# Mutating a nanobody against Immunity protein 22

The target was Immunity protein 22 from Eubacterium, possibly a single domain of it: MFCQSDVFWNNISEQNVSGDDIAEYIYSSDYLNTQNPTEYCEIENEYNPDLIRYFFEAEKYQTEEEYKEIFFQGFLDGDIDKKEYYAAELAFKNLINILSVKSNVYVYYEFLAPIDKNSPFHNSSDVDFDFEFVKSNQGKFVQIVDKFKLEQISILFAREIVIGYLIFDNIKSVLVCSGMHGYILSAEKLNRKLLNDISSQVRIEKVY

The starting nanobody, numbered sequentially along its chain as the target is: EVQLVESGGGLVQAGGSLRLSCVASGITLSSRAVAWYRQPPGNERDWVATILGVIKKYADSVKGRFTVSRDNAKNTLYLQMNSLEPEDTATYYCWDNRADIWGQGTLVTVSS

Every structure and binding outcome here came from computation, not from experiment.

## Trial 1: Ser31 and Thr50

Proline in place of Ser31 (CDR1) and arginine in place of Thr50 (CDR2) scored far below the starting design, which remained the template, the best design so far. No reliable binding pose emerged. Ser31 had hydrogen-bonded to target Asp20 and Tyr108, and Thr50 to the backbone of target Leu112. Proline has neither a hydroxyl nor a backbone NH, and arginine is much longer than threonine, so either mutation could have been responsible.

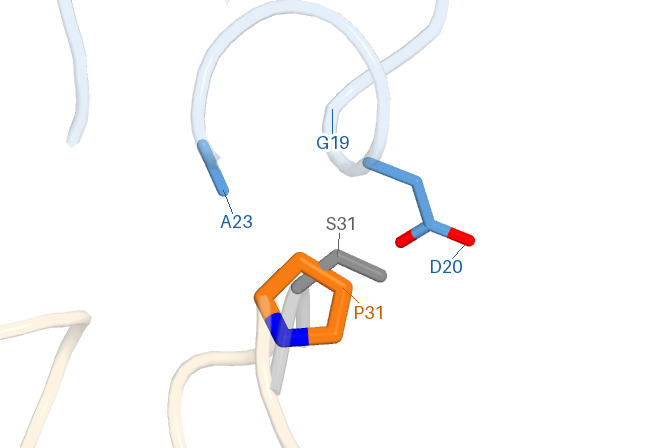
Proline in place of Ser31 near target Gly19, Asp20 and Ala23, with the old side chain gray, the new one orange and target residues blue. Dashes in these pictures mark polar contacts in a single prediction; the text counts only contacts that most of the models share.

## Trial 2: Thr50 and Arg98

Methionine in place of Thr50 and threonine in place of Arg98 (CDR3) gave a much poorer predicted binder, which was discarded. The model could not place it with confidence. Methionine lacks the hydroxyl that Thr50 offered target Leu112, while threonine was probably too short to reproduce Arg98's contacts with target Tyr108, Glu110 and Gly139.

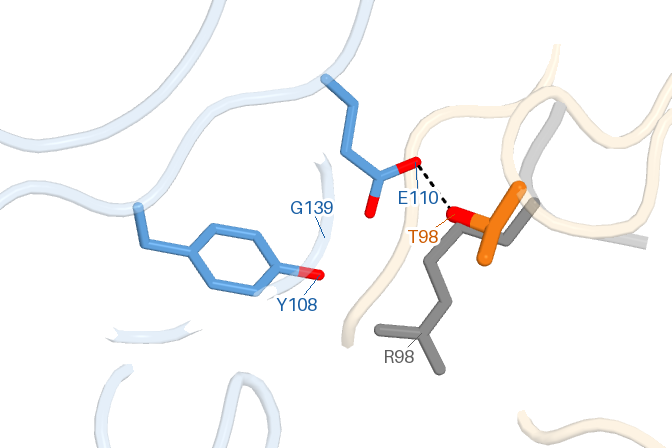
Threonine in place of Arg98, with target Tyr108, Glu110 and Gly139.

## Trial 3: Gly53 and Arg98

Valine in place of Gly53 (CDR2) and glutamate in place of Arg98 were predicted to be tolerated, scoring about level with the template, which stayed. Val53 kept the backbone hydrogen bond to target Tyr31 and added packing against that residue and target Tyr27. Glu98 made no lasting contact, understandably for an acid near target Glu110. Either gain and loss cancelled, or Arg98's contacts mattered little.

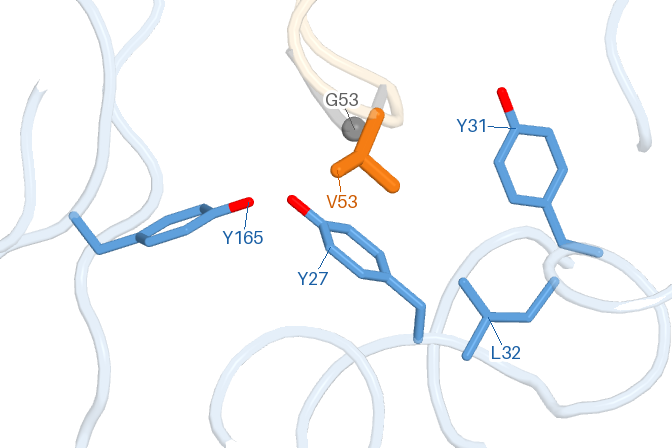
Valine in place of Gly53, with target Tyr27, Tyr31, Leu32 and Tyr165.

## Trial 4: Gly53 and Asn97

With serine in place of Gly53 and arginine in place of Asn97 (CDR3), the design was far inferior by the score and was dropped. Its docking was uncertain. Asn97 had hydrogen-bonded to target Glu110 and Gln138. Since valine had been accommodated at 53, a bulky arginine displacing this compact amide was the likelier problem, though unproven.

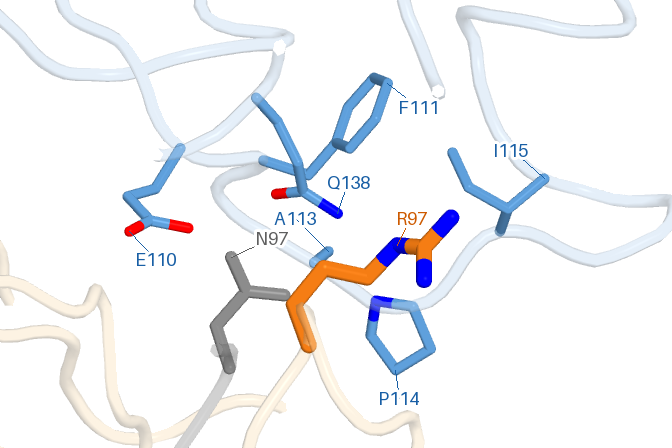
Arginine in place of Asn97, with target Glu110, Phe111, Ala113 and Gln138.

## Trial 5: Ser30 and Gly53

Arginine in place of both Ser30 (CDR1) and Gly53 was predicted to be severely damaging, so the template stood. No dependable pose was found. Ser30 had only grazed target Ala23, and Gly53 had bonded to target Tyr31 through its backbone. Acidic target residues lay nearby, but the long side chains may have lacked room.

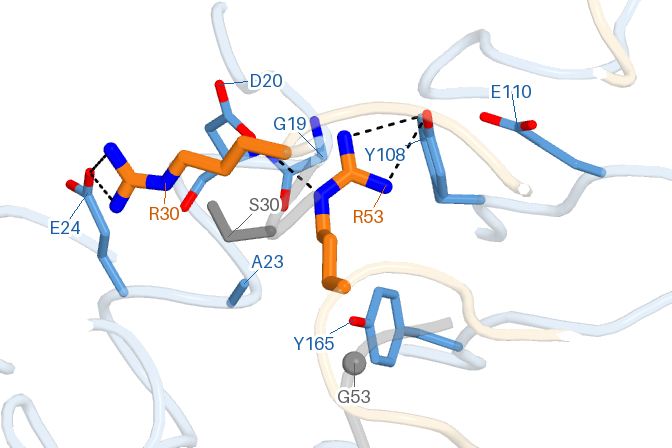
Arginine in place of Gly53 and Ser30, with target Asp20, Ala23, Glu24 and Tyr165.

## Trial 6: Leu52, Val54 and Trp95

Methionine in place of Leu52, glycine in place of Val54 (both CDR2) and isoleucine in place of Trp95 (CDR3) scored above the template, and all were carried forward. Leu52 had packed against target Ile163 and Tyr165; the more flexible Met52 reached target Tyr108, Glu110, Ile163 and Gly164. Gly54 gave up valine's packing but made backbone hydrogen bonds to target Tyr31 as well as Tyr27. Ile95 lost most of tryptophan's contact with target Ala113 and Pro114.

Elsewhere, binder Ser30 gained a hydrogen bond to target Asp20, and Asn97 traded target Gln138 for the backbone of Phe111 and Leu112. Smaller side chains at 54 and 95 may have let the loops settle better, but no mutation could be credited alone.

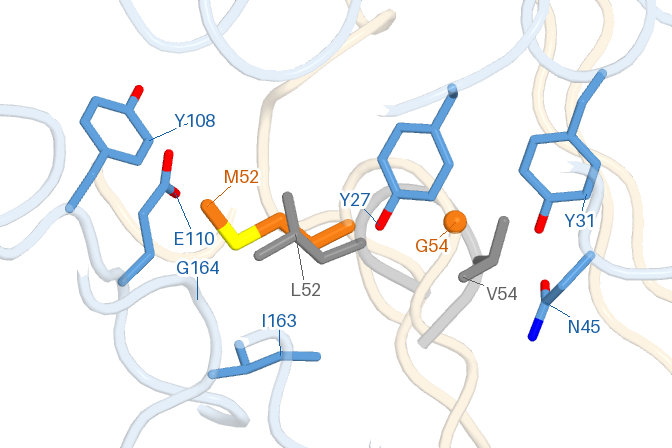
Methionine in place of Leu52 and glycine in place of Val54, with target Tyr27, Tyr31, Tyr108 and Ile163.

## Trial 7: Ser31, Gly54 and Asp100

Threonine in place of Ser31, glutamine in place of Gly54 and leucine in place of Asp100 (CDR3) were expected to make a much weaker binder and were rejected. Thr31 still bonded to target Asp20, but lost Ser31's contacts with that residue's backbone and with Gly19; binder Ser30 also lost Asp20. Gln54 exchanged backbone hydrogen bonds for packing on target Tyr27, Tyr31 and Glu46, and Leu100 leaned on target Pro114. The added packing apparently could not repay the lost hydrogen bonds.

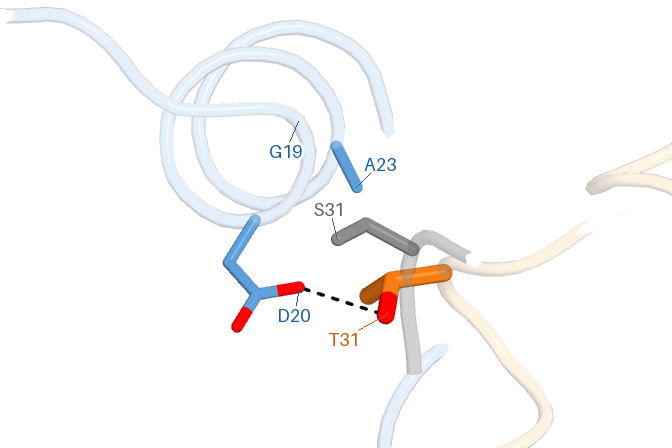
Threonine in place of Ser31, with target Gly19, Asp20 and Ala23.

## Trial 8: Met52 and Lys56

Valine in place of Met52 and isoleucine in place of Lys56 (CDR2) were inferior by the score and were not kept. The shorter Val52 still touched target Glu110 and Ile163 but no longer reached Tyr108 or Gly164. Ile56, like the lysine, only brushed target Tyr31. The nanobody shifted and its Ser31 left target Gly19 and Asp20, suggesting that methionine's reach had helped seat it.

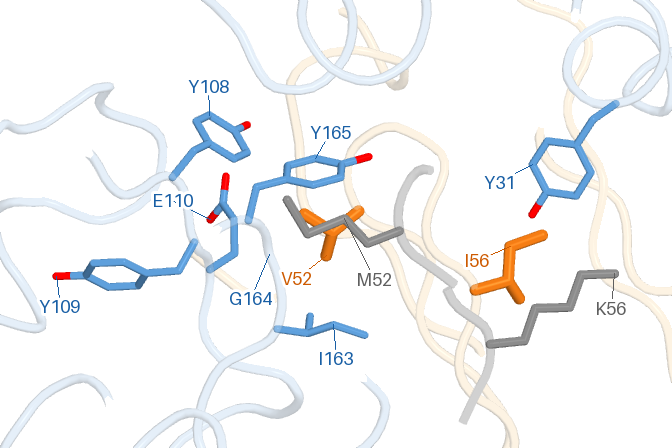
Valine in place of Met52 and isoleucine in place of Lys56, with target Tyr31, Tyr108, Glu110 and Ile163.

## Trial 9: Ala33 and Gly54

Asparagine in place of Ala33 (CDR1) and serine in place of Gly54 scored about the same as the template, which was retained. Asn33 hydrogen-bonded to target Glu110 and the Phe111 backbone. Ser54 lost the backbone bond to target Tyr31 but kept that to Tyr27, adding side-chain bonds to Tyr27 and Tyr47. These gains may have been offset as binder Ser30 and Ser31 loosened their hold around target Asp20.

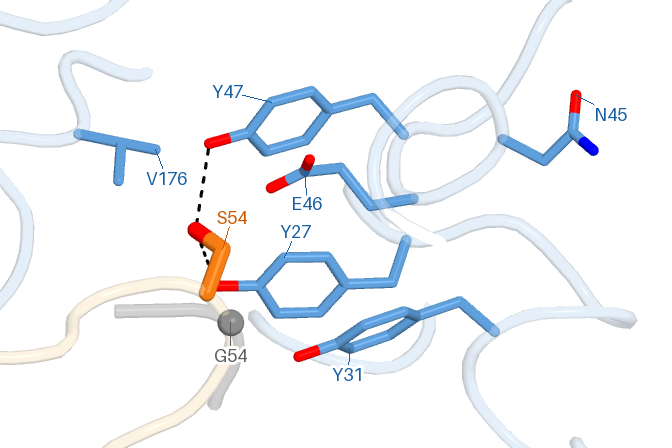
Serine in place of Gly54, with target Tyr27, Tyr31 and Tyr47.

## Trial 10: Arg32 and Lys56

A poorer predicted binder resulted from threonine in place of Arg32 (CDR1) and valine in place of Lys56, and neither was adopted. Position 32 hardly met target Glu110 before or after, while Val56 gained packing on target Pro37. The contacts did not explain the decline. Removing positive charges facing an acidic target may have contributed.

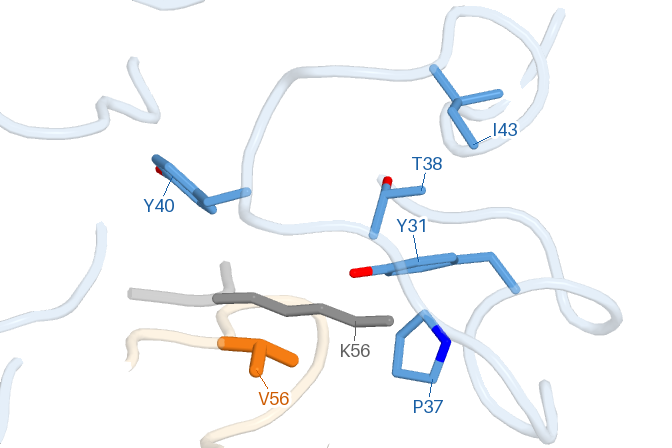
Valine in place of Lys56, with target Tyr31, Pro37 and Thr38.

## Trial 11: Arg32, Thr50 and Arg98

Phenylalanine in place of Arg32, isoleucine in place of Thr50 and tyrosine in place of Arg98 scored far below the template and were set aside. No convincing complex was modelled. The mutations removed the hydroxyl with which Thr50 could bond to target Leu112, along with the salt bridge Arg98 now made to target Glu110. Their separate effects, and that of Phe32, were unknown.

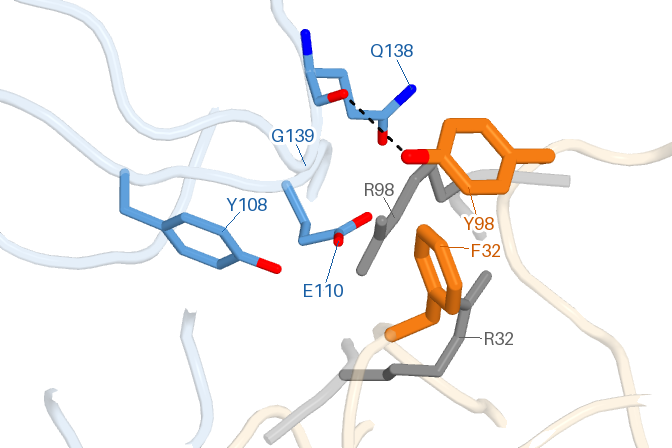
Tyrosine in place of Arg98 and phenylalanine in place of Arg32, with target Tyr108, Glu110 and Gln138.

## Trial 12: Ala33 and Asp100

Glutamate in place of Ala33 and proline in place of Asp100 were predicted to be damaging, leaving the template unchanged. Glu33 kept alanine's backbone bond to target Glu110 but brought a like charge beside it, and Pro100 lost the faint contact with target Pro114. Repulsion plausibly drove the accompanying shift in pose, in which binder Trp47 and Thr50 lost contacts with target Leu112, and Ser31 its bond to target Asp20.

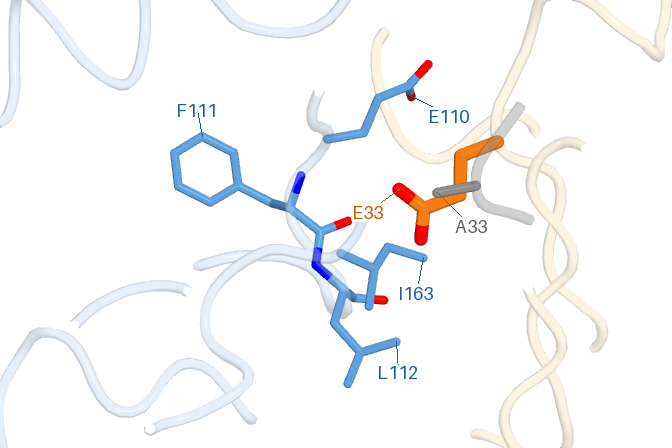
Glutamate in place of Ala33, with target Glu110, Phe111 and Leu112.

## Trial 13: Thr50, Met52 and Ile55

Phenylalanine in place of both Thr50 and Met52, with leucine in place of Ile55 (CDR2), was far inferior by the score and went no further. Phe50 packed against target Leu112 and Ile163 but lost the bond to the Leu112 backbone. Phe52 kept methionine's partners and added target Tyr165, whereas Leu55 lost target Gly164 and Tyr165. The extra aromatic surface seemed a poor exchange for the hydrogen bond and isoleucine's fit.

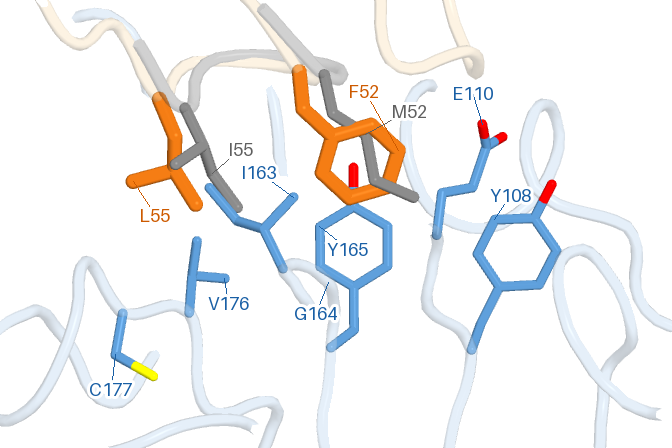
Phenylalanine in place of Met52 and leucine in place of Ile55, with target Ile163, Gly164, Tyr165 and Val176.

## Trial 14: Gly54 and Lys57

Arginine in place of both Gly54 and Lys57 (CDR2) was expected to give a weaker binder and was not retained. Arg54 formed a salt bridge with target Glu46 but lost the backbone bond to target Tyr31. Arg57 kept lysine's contacts with target Leu112, Glu160 and Ser178 and added a salt bridge to Glu69. The mostly favorable contacts left the decline unexplained, although the loop may have needed a small residue at 54.

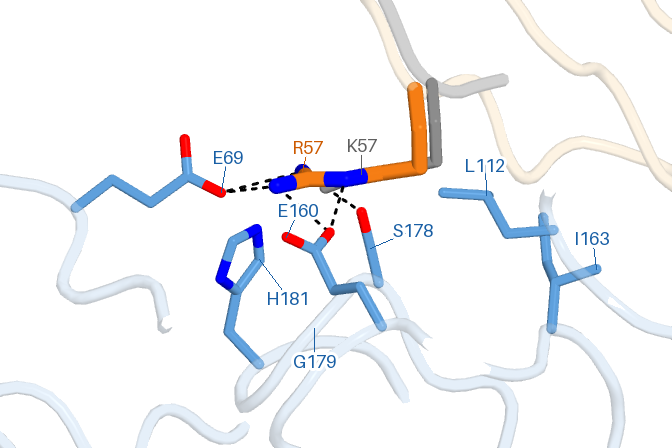
Arginine in place of Lys57 alongside the mutation at 54, with target Glu69, Leu112, Glu160 and Ser178.

## Trial 15: Gly53 and Lys57

Aspartate in place of Gly53 and arginine in place of Lys57 made a better predicted binder, which became the template. Gly53 had by then been scarcely in contact, whereas Asp53 packed against target Tyr27 and hydrogen-bonded to Tyr165, whose hydroxyl suits a carboxylate. Arg57 again bridged target Glu69 and Glu160, and binder Ser31 gained bonds to target Gly19 and Tyr108. Because Arg57 appeared in both trials, Arg54 looked the likelier culprit in trial 14, though Arg57's own benefit was not isolated.

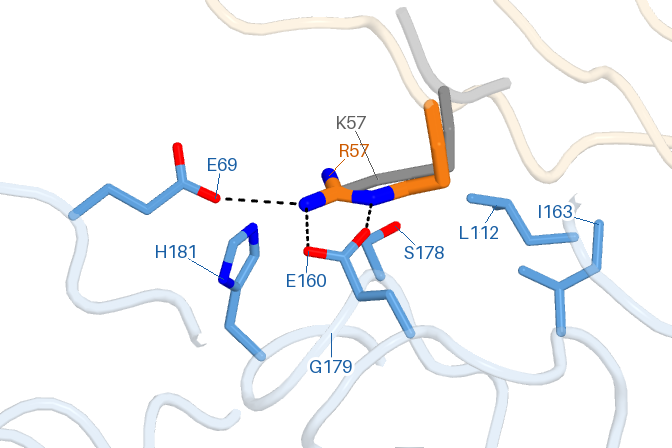
Arginine in place of Lys57 alongside the mutation at 53, with target Glu69, Leu112, Glu160 and Ser178.

## Trial 16: Thr50 and Asp100

Isoleucine in place of Thr50 and threonine in place of Asp100 were predicted to be highly damaging and were discarded. Ile50, branched like threonine but without its hydroxyl, kept the packing on target Leu112 and lost the hydrogen bond. Binder Trp47 came away from target Leu112 and Ala113, and Gly54 lost its bond to target Tyr27. Since Asp100 had only skimmed target Pro114, position 50 was the more probable cause.

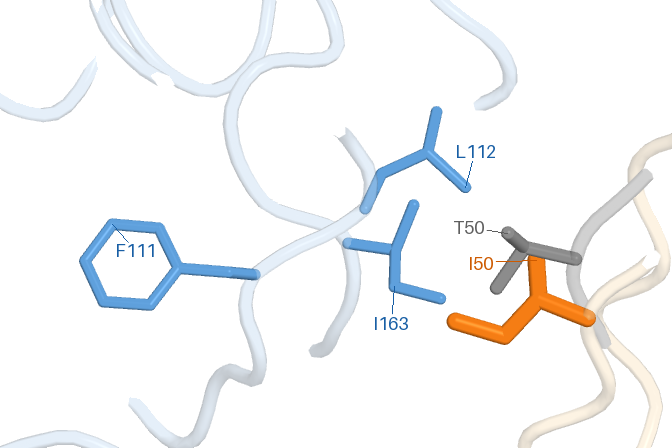
Isoleucine in place of Thr50, with target Phe111, Leu112 and Ile163.

## Trial 17: Thr50 and Asp53

With isoleucine in place of Thr50 and phenylalanine in place of Asp53, the design scored far below the template, which was kept. Ile50 again lacked the bond to target Leu112, although binder Trp47 gained one. Phe53 left target Tyr27 and Tyr165 to lie against Gly19, Asp20, Ala23 and Tyr108. It may have crowded out binder Ser30 and Ser31, which both lost contacts there.

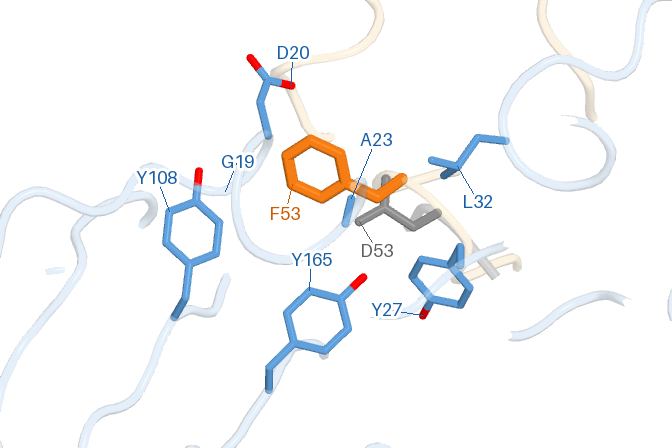
Phenylalanine in place of Asp53, with target Gly19, Asp20, Ala23 and Tyr108.

## Trial 18: Ala35 and Arg98

Serine in place of Ala35 (CDR1) and lysine in place of Arg98 were predicted to be advantageous, and both were kept. Alanine had hardly reached target Leu112, but Ser35 hydrogen-bonded to its backbone. Lys98 packed against target Glu110 and Gln138, giving up arginine's salt bridge to Glu110 and bond to Tyr108. Binder Asn82 gained a bond to target Glu39, while Asp96 came unfavorably close to target Glu110. The new hydroxyl was a plausible source of the gain, though it was never tested alone.

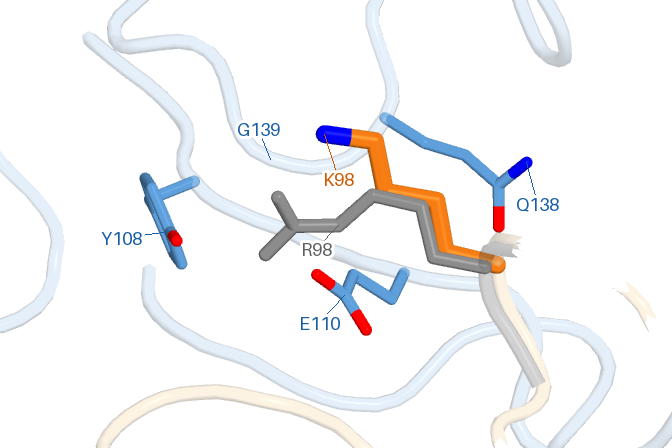
Lysine in place of Arg98, with target Tyr108, Glu110, Gln138 and Gly139.

## What the predictions favor

The trial 18 design was the best overall, scoring far above the start with a confidently predicted interface. It carried Ser35, Met52, Asp53, Gly54, Arg57, Ile95 and Lys98.

Its sequence was: EVQLVESGGGLVQAGGSLRLSCVASGITLSSRAVSWYRQPPGNERDWVATIMDGIKRYADSVKGRFTVSRDNAKNTLYLQMNSLEPEDTATYYCIDNKADIWGQGTLVTVSS

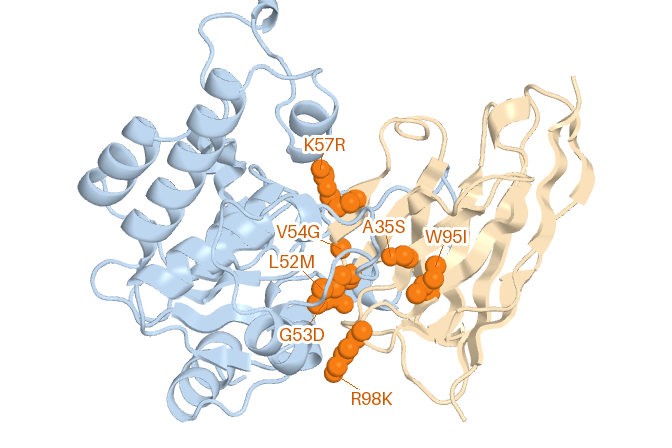
The whole final complex, with the target pale blue, the binder pale orange and side chains that differ from the start as orange spheres.

The predictions favored small polar side chains facing the backbone of target Phe111 and Leu112, supplied by binder Ser35, Thr50 and Asn97, with Tyr37 and Trp47 packing alongside. Every design that replaced Thr50 scored far lower, though each carried other mutations. Binder Ser30 and Ser31 likewise suited the area around target Asp20.

In CDR2, the preference was for flexible, hydrophobic Met52 and branched Ile55 against target Ile163 and Gly164, for Asp53 and a small residue at 54 among the target's tyrosines, and for a positive charge at 57 near target Glu160. Position 98 appeared more forgiving, with lysine in the best design.

The predictions argued against bulky residues at binder positions 50, 53, 54 and 97, an acid at 33 beside target Glu110, and perhaps the removal of Lys56. Added packing or salt bridges seldom seemed to repay lost backbone hydrogen bonds.